# Substitutions in a nanobody directed at a DUF3862 domain-containing protein

An isoleucine, set on a β-strand among largely polar residues, distinguished the site examined on the target, a DUF3862 domain-containing protein from Eubacteriaceae. All structures and outcomes described here were model predictions, not experimental findings.

Target sequence: MTKAQYDKITNGMTYDQVKQIIGSDGSKLSESTYKDAQGNTVNVQIFYWQGNGSSDSNANITFQGNTVASKSSYGLK

Starting nanobody: QVQLVQSGGGLVQAGGSLRLSCAASVRSVNIQIMGWYRQAPGKQRELVADIYSNGNTIYADSGKGRFTISRDNAKNTVYLQMNRLKPEDTAVYYCHAIYNRRRPSLAWGQGTQVTVSS

Predicted structure:
Amino acid sequence: MTKAQYDKITNGMTYDQVKQIIGSDGSKLSESTYKDAQGNTVNVQIFYWQGNGSSDSNANITFQGNTVASKSSYGLK
Amino acid sequence: QVQLVQSGGGLVQAGGSLRLSCAASVRSVNIQIMGWYRQAPGKQRELVADIYSNGNTIYADSGKGRFTISRDNAKNTVYLQMNRLKPEDTAVYYCHAIYNRRRPSLAWGQGTQVTVSS
């Protein structure tokens, strides 16, 4: 993942939209669920992508209810 | 390997407050995500809150408006302030961290009991 690709990712995007921007699948780091106020199960997934910088460069994207809720990166170029 | 050491927790009356802390054993590791999960007896472990190194936060609805997550990046420590506690908040609370030491890795804390009496 490049910095330019990372910057295009916004809250509300689906996983498939993110995959189209990056051009590859991420690695799932975590998955959990919780119940919302109506009792619906909400899925929370955290995905990792290797960055294009040093070996430590990467991005993590959190999906809540199948859409981007947050993102974080390190060392992207 | 990063170890997470939890503190805080205990017994509190409904309406009360508790603050949980969790510190990582190393300071030179970039810890991208820290957060809290909980597990009540007979239930699956569920997200409570996550906080990213840039300060972005995610809260599960069960604690939204009552719980506040924060972190001290210099100390690699995450905190969970829990206000207006309810008996339904009774669970073992686990901190977790996602960090990169050449590869992405996940660490869990030992767990701390929170018990909210009615």

Numbering ran sequentially along each chain, without an antibody scheme. Each candidate was made from, and compared with, the best binder so far, termed the reference. Its substitutions were carried forward only if it replaced that reference. The first reference, the starting nanobody, could not be placed reliably on the target.

## The three binding loops

Candidate 1 changed tyrosine 52 to phenylalanine and asparagine 56 to glycine, both in CDR2, and was inferior by the score. The substitutions removed a hydroxyl and an amide, but neither design had a dependable binding geometry in which to trace the effect.

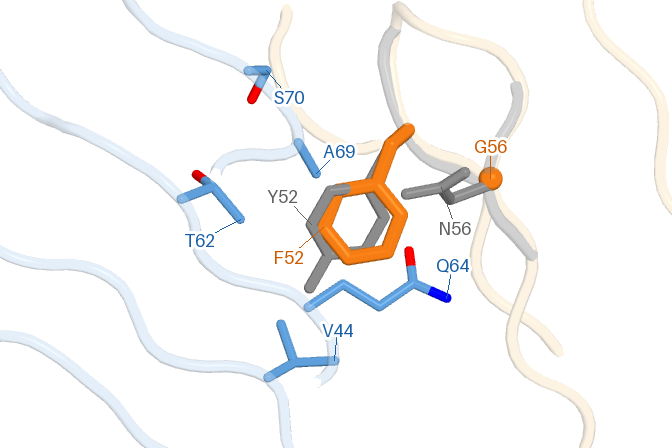
Tyrosine 52 to phenylalanine and asparagine 56 to glycine near target Thr62, Gln64 and Ser70, with the old binder overlaid on the new pose (old side chains gray, new orange, target residues blue). Dashes in these pictures mark polar contacts in a single prediction; the text goes by what most predictions agree on, which may be fewer bonds.

Candidate 2, with tyrosine 52 to phenylalanine alone, was also inferior. Removing the hydroxyl was therefore unfavorable in the starting background, although the placement remained too uncertain to show why.

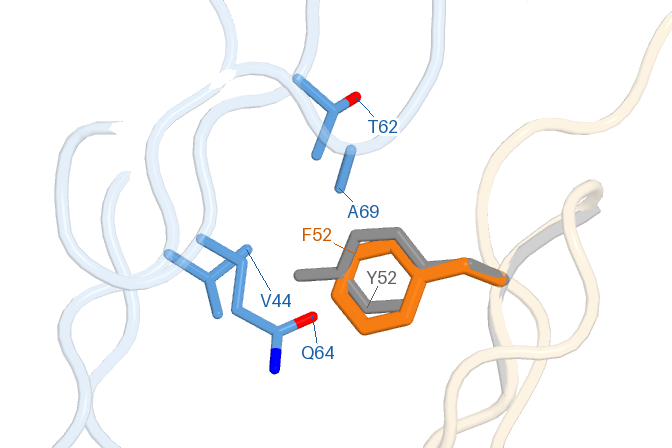
Tyrosine 52 to phenylalanine near target Val44, Thr62 and Gln64, with the old binder overlaid on the new pose.

Candidate 3 combined isoleucine 33 to glutamate in CDR1, tyrosine 52 to phenylalanine in CDR2 and asparagine 100 to serine in CDR3. By the score, it was inferior. No trustworthy complex emerged, and the effect of the added charge could not be separated from the other changes.

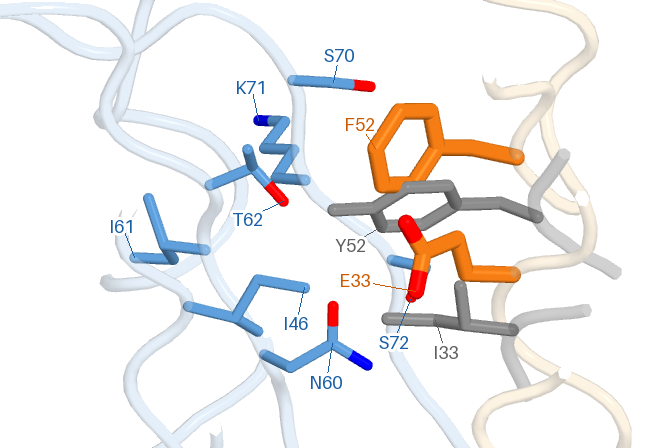
Tyrosine 52 to phenylalanine and isoleucine 33 to glutamate, with target Ile46, Asn60 and Thr62.

In candidate 4, changing isoleucine 98 to phenylalanine in CDR3 left the score essentially unchanged. The larger, aromatic side chain did not resolve how the binder sat on the target.

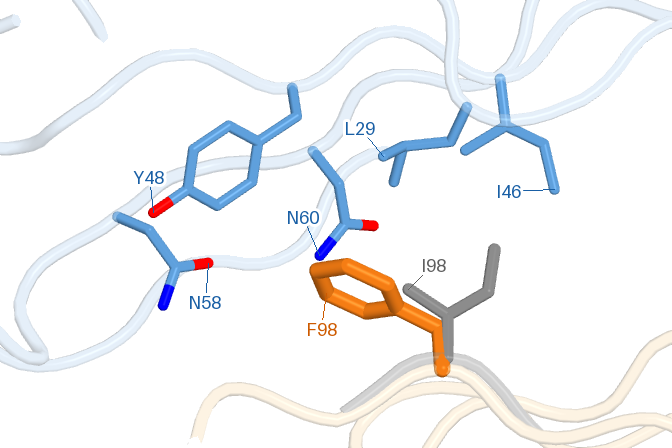
Isoleucine 98 to phenylalanine, with target Leu29, Ile46 and Tyr48.

Two CDR1 substitutions, glutamine 32 to alanine and isoleucine 33 to phenylalanine, made candidate 5 inferior. One removed a polar group and the other added bulk, but there were no reliable contacts to explain the result.

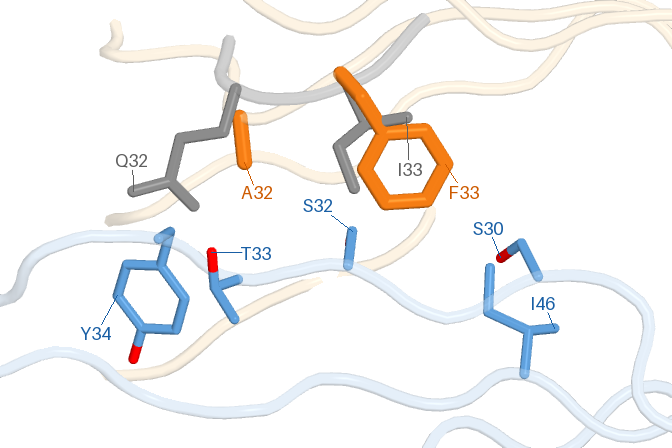
Glutamine 32 to alanine and isoleucine 33 to phenylalanine near target Ser32, Tyr34 and Ile46, with the old binder overlaid on the new pose.

Candidate 6 changed isoleucine 58 to valine in CDR2 and asparagine 100 to leucine in CDR3. It was superior by the score and became the reference. The complex was now modelled with confidence: binder Val58 rested against target Thr62, while binder Leu100 only grazed target Tyr48, Asp56 and Asn58. A compact valine plausibly suited the small threonine surface, but neither substitution was tested alone.

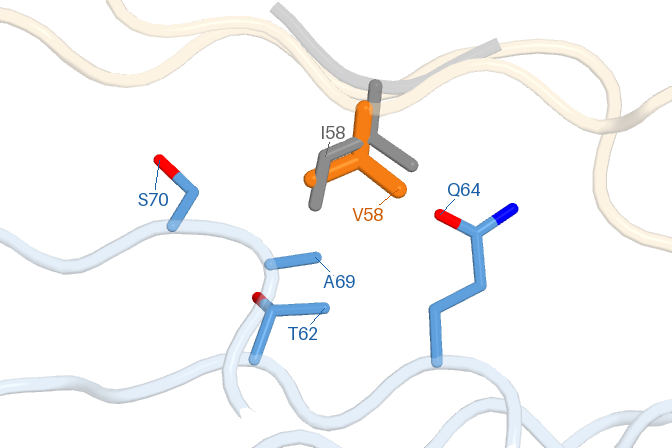
Isoleucine 58 to valine, with target Thr62, Gln64, Ala69 and Ser70.

## Target Leu29, Ile46 and the Ser72 strand

Candidate 7 carried tyrosine 52 to leucine, isoleucine 98 to valine and leucine 100 to alanine, and proved inferior. In the reference, binder Tyr52 lay against target Asn60, Ser70, Lys71 and Ser72 and hydrogen-bonded to the side chain and backbone of target Thr62. Binder Ile98 met the hydrophobic target pair Leu29 and Ile46. With three side chains shortened, the placement became uncertain again, possibly because too much packing was lost at once.

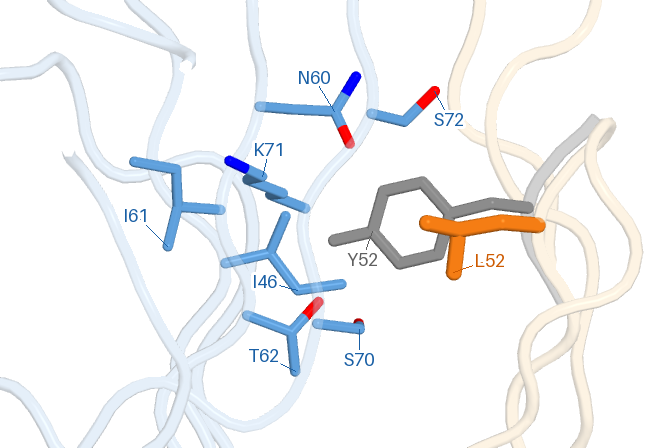
Tyrosine 52 to leucine, with target Asn60, Thr62 and Ser70 to Ser72.

Changing leucine 106 to asparagine in CDR3 left candidate 8 level with the reference. Both side chains merely brushed target Leu29, which may explain the indifference to polarity. Elsewhere, binder Leu47 gained a main-chain hydrogen bond with target Thr33 and binder Asn54 settled against target Ser72, while binder Gln32 lost its hydrogen bond to target Asn58.

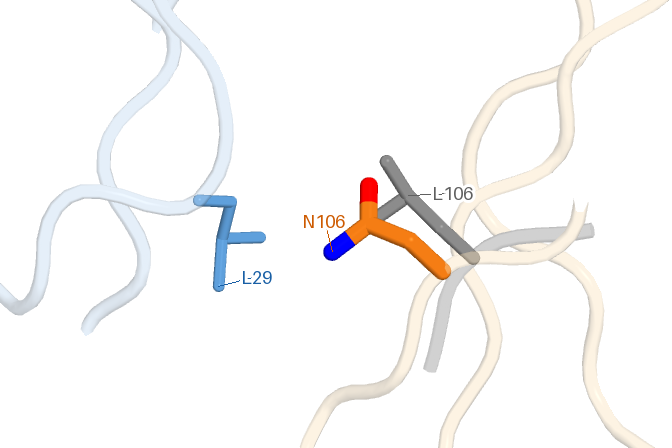
Leucine 106 to asparagine, with target Leu29.

Candidate 9, with asparagine 54 to glutamate in CDR2 and arginine 101 to tyrosine in CDR3, was comparable to the reference by the score. Binder Asn54 had hydrogen-bonded to the backbone of target Lys71. The glutamate instead packed against target Ser72 and hydrogen-bonded to it and to the backbone of target Ser73. Binder Arg101 had made marginal contact with target Asp56, whereas the tyrosine found no lasting partner. The exchange of contacts brought no net advantage.

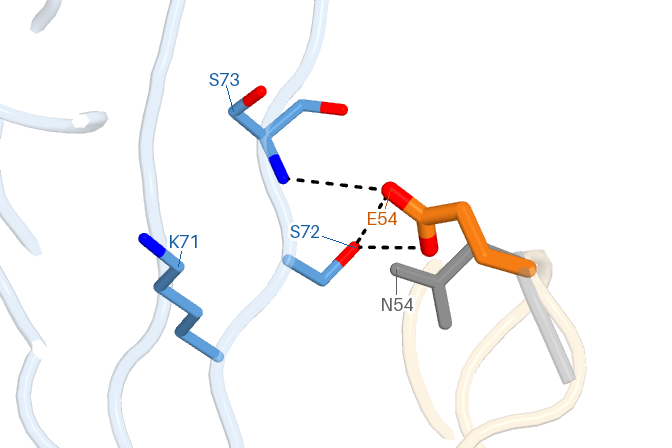
Asparagine 54 to glutamate, with target Lys71, Ser72 and Ser73.

Isoleucine 33 to glutamate, the sole substitution in candidate 10, was markedly inferior. Binder Ile33 had packed against target Ile46, and the variant could no longer be positioned reliably. A carboxylate is costly to strip of water, and the nonpolar isoleucine opposite it probably offered nothing in compensation.

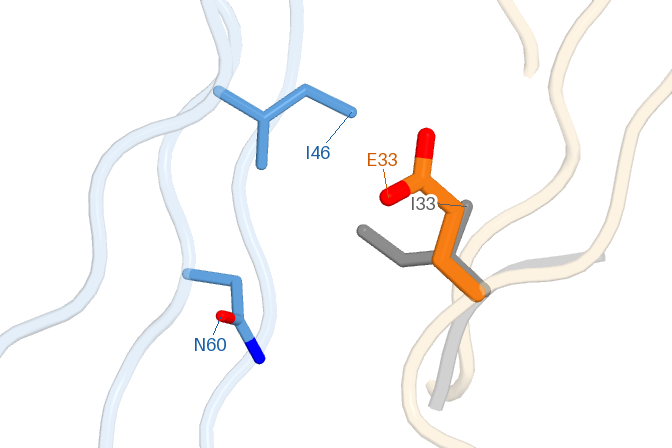
Isoleucine 33 to glutamate near target Ile46 and Asn60, with the variant overlaid on the earlier design's pose.

Candidate 11 changed serine 53 to aspartate in CDR2 and was superior, replacing the reference. Binder Ser53 had made no persistent target contact, whereas the aspartate hydrogen-bonded to target Ser72. Here a carboxylate met a hydroxyl donor without displacing an existing contact, a likely reason for the gain.

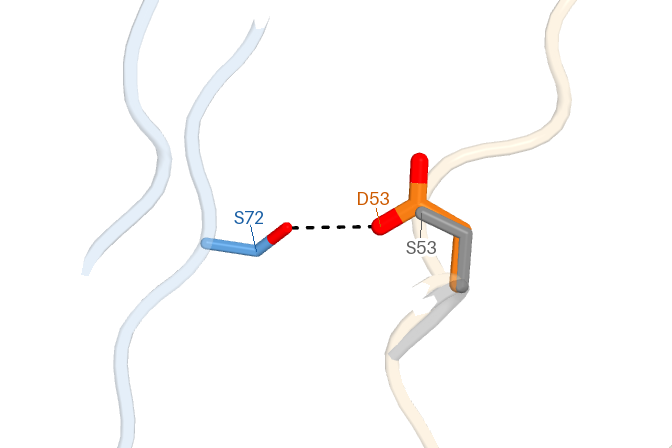
Serine 53 to aspartate, with target Ser72.

## CDR1 and CDR2 around target Asn58 to Thr62

With tyrosine 52 to glutamate, candidate 12 was far inferior by the score. Binder Tyr52 had covered target Asn60, Thr62 and Ser70 to Ser72 while hydrogen-bonding to Thr62, and the variant had no dependable placement. Although these target residues were polar, they apparently formed a packing surface ill suited to a smaller, charged side chain.

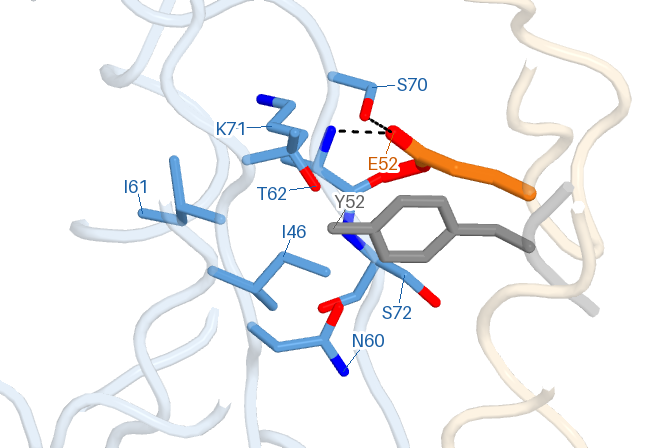
Tyrosine 52 to glutamate, with target Ile46, Asn60, Thr62 and Ser72.

Candidate 13 combined glutamine 32 to arginine, tyrosine 52 to leucine and isoleucine 98 to valine, and was inferior. Binder Arg32 kept the hydrogen bond to target Asn58 but not that to Asn60. Binder Leu52 only skimmed target Ile46 and Ser72, giving up the tyrosine's broad contact, and binder Val98 reached target Leu29 but no longer Ile46. Binder Leu100 also shifted from target Asp56 to Tyr48. Thinner packing was a plausible cause, although no single substitution could be blamed.

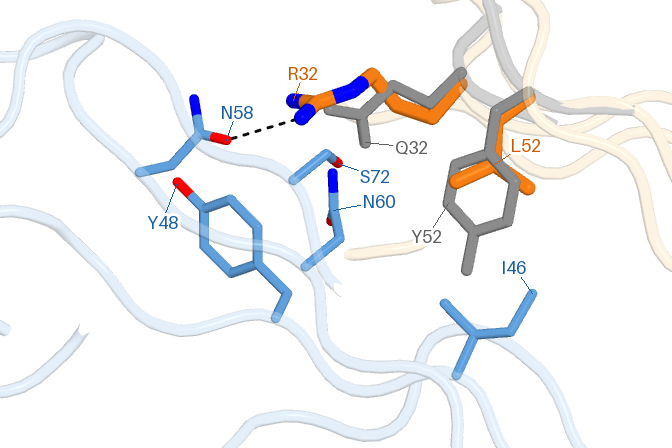
Tyrosine 52 to leucine and glutamine 32 to arginine near target Ile46, Asn58, Asn60 and Ser72, with the old binder overlaid on the new pose.

The score scarcely distinguished candidate 14, isoleucine 31 to valine in CDR1, from the reference. Neither residue engaged the target consistently, so the missing methyl group presumably mattered little.

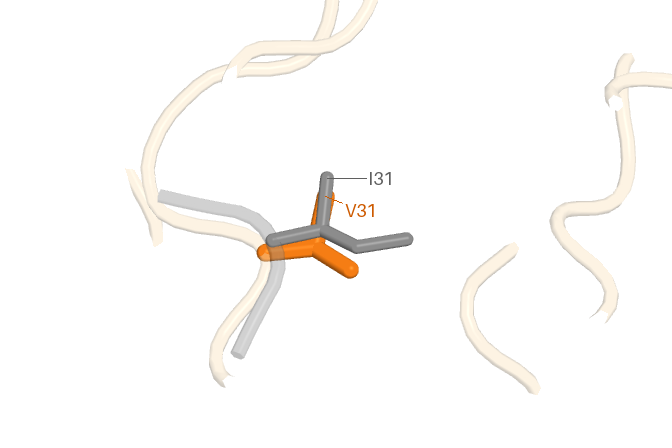
Isoleucine 31 to valine, with no target residue near enough to be drawn.

Candidate 15 changed tyrosine 52 to methionine and returned leucine 100 to asparagine. Superior by the score, it became the reference. Binder Met52 retained the packing against target Asn60 and Ser70 to Ser72 but lost the tyrosine's interactions with Thr62. Binder Asn100 gave up the leucine's contact with target Asp56. Binder Arg101 now packed there, and its backbone hydrogen-bonded to target Tyr48.

Binder Asn54 also gained packing against target Ser72, while binder Gln32 lost its hydrogen bonds to target Asn58 and Asn60. The lost bonds were evidently dispensable in this setting. Flexible, unbranched methionine may have followed the surface better than leucine had, but its contribution was not isolated from that of Asn100.

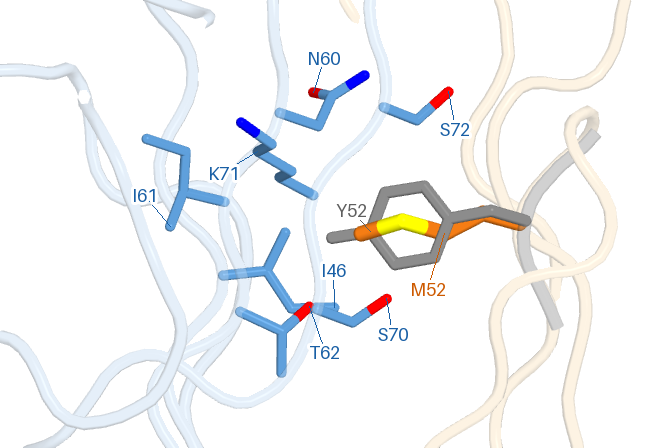
Tyrosine 52 to methionine, with target Asn60, Thr62 and Ser70 to Ser72.

## The target surfaces at Val44 and Asp56

Candidate 16 introduced valine 29 to alanine in CDR1, aspartate 50 to phenylalanine in CDR2 and arginine 101 to tyrosine in CDR3. It was superior and was adopted as the reference. Binder position 29 had no stable target contact before or after. Binder Asp50 had scarcely reached target Ile46, whereas the phenylalanine lay across target Val44, Ile46 and Thr62, matching a nonpolar ring to a largely nonpolar patch.

Binder Tyr101 kept the backbone hydrogen bond to target Tyr48 and the packing against target Asp56 and Tyr74, and added Asn58. A close approach of like charges, binder Asp61 and target Asp36, also disappeared. Any of these changes could have contributed.

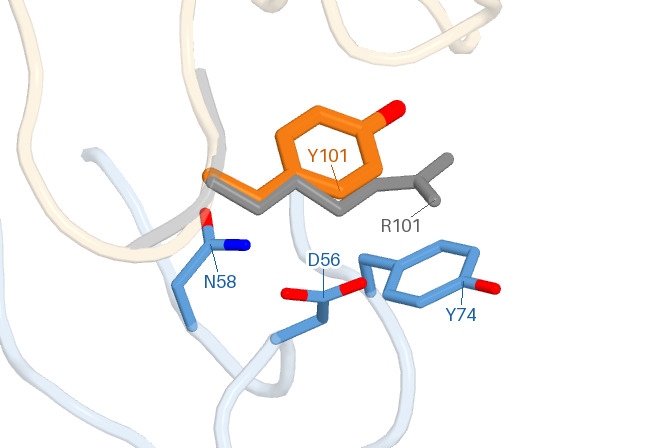
Arginine 101 to tyrosine, with target Asp56, Asn58 and Tyr74.

Phenylalanine 50 to serine and asparagine 56 to tryptophan, both in CDR2, made candidate 17 greatly inferior. The first removed the ring covering target Val44, Ile46 and Thr62. The second put a bulky indole where an amide had hydrogen-bonded to the backbone of target Lys71. The complex was no longer predicted reliably, and either change, or both, might have been responsible.

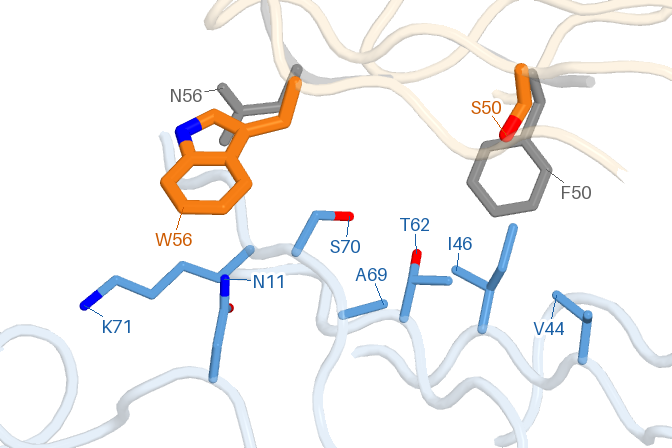
Asparagine 56 to tryptophan and phenylalanine 50 to serine, with target Val44, Ile46, Thr62 and Lys71.

## The whole interface

Candidate 16 was the best design overall, far superior to the start by the score and with a confidently predicted interface. It differed from the starting nanobody at Ala29, Phe50, Met52, Asp53, Val58 and Tyr101.

Final nanobody: QVQLVQSGGGLVQAGGSLRLSCAASVRSANIQIMGWYRQAPGKQRELVAFIMDNGNTVYADSGKGRFTISRDNAKNTVYLQMNRLKPEDTAVYYCHAIYNYRRPSLAWGQGTQVTVSS

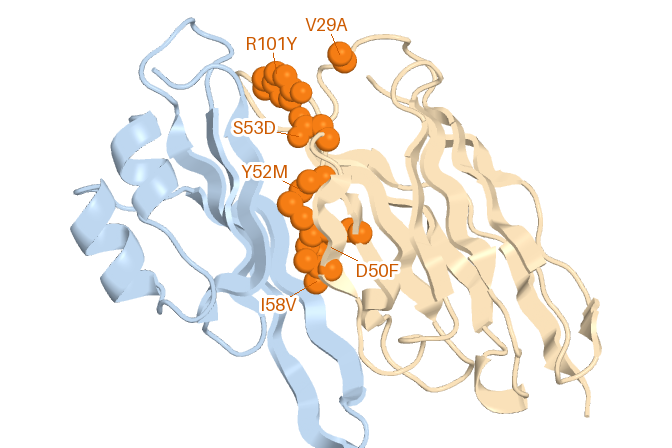
The final complex, with the target pale blue, the binder pale orange and side chains that differ from the start as orange spheres.

The predictions favored nonpolar cover for the target's strands: binder Ile33 and Phe50 over target Ile46, binder Phe50 and Val58 against target Thr62, and binder Ile98 and Pro104 against target Leu29. At binder position 52 they favored an uncharged side chain long enough to lie along target Ser70 to Ser72, as methionine and tyrosine did.

Around this center they favored polar partners, with binder Asp53, Asn54 and Asn56 hydrogen-bonding to target Ser72 or the Lys71 backbone. In CDR3, the backbones of Tyr101 and Arg102 bonded to target Tyr48, and the arginine formed a salt bridge with target Asp56. The binder framework, which was not varied, met target Ser32 to Tyr34, including a main-chain bond from binder Leu47 to target Thr33.

The predictions most clearly disfavored glutamate at binder positions 33 and 52. With less certainty about the individual causes, they also disfavored shortening several packing residues together, or removing the ring at position 50 while enlarging position 56. The favored binder thus kept hydrophobic side chains over target Val44 and Ile46 and placed its charges where polar partners awaited them.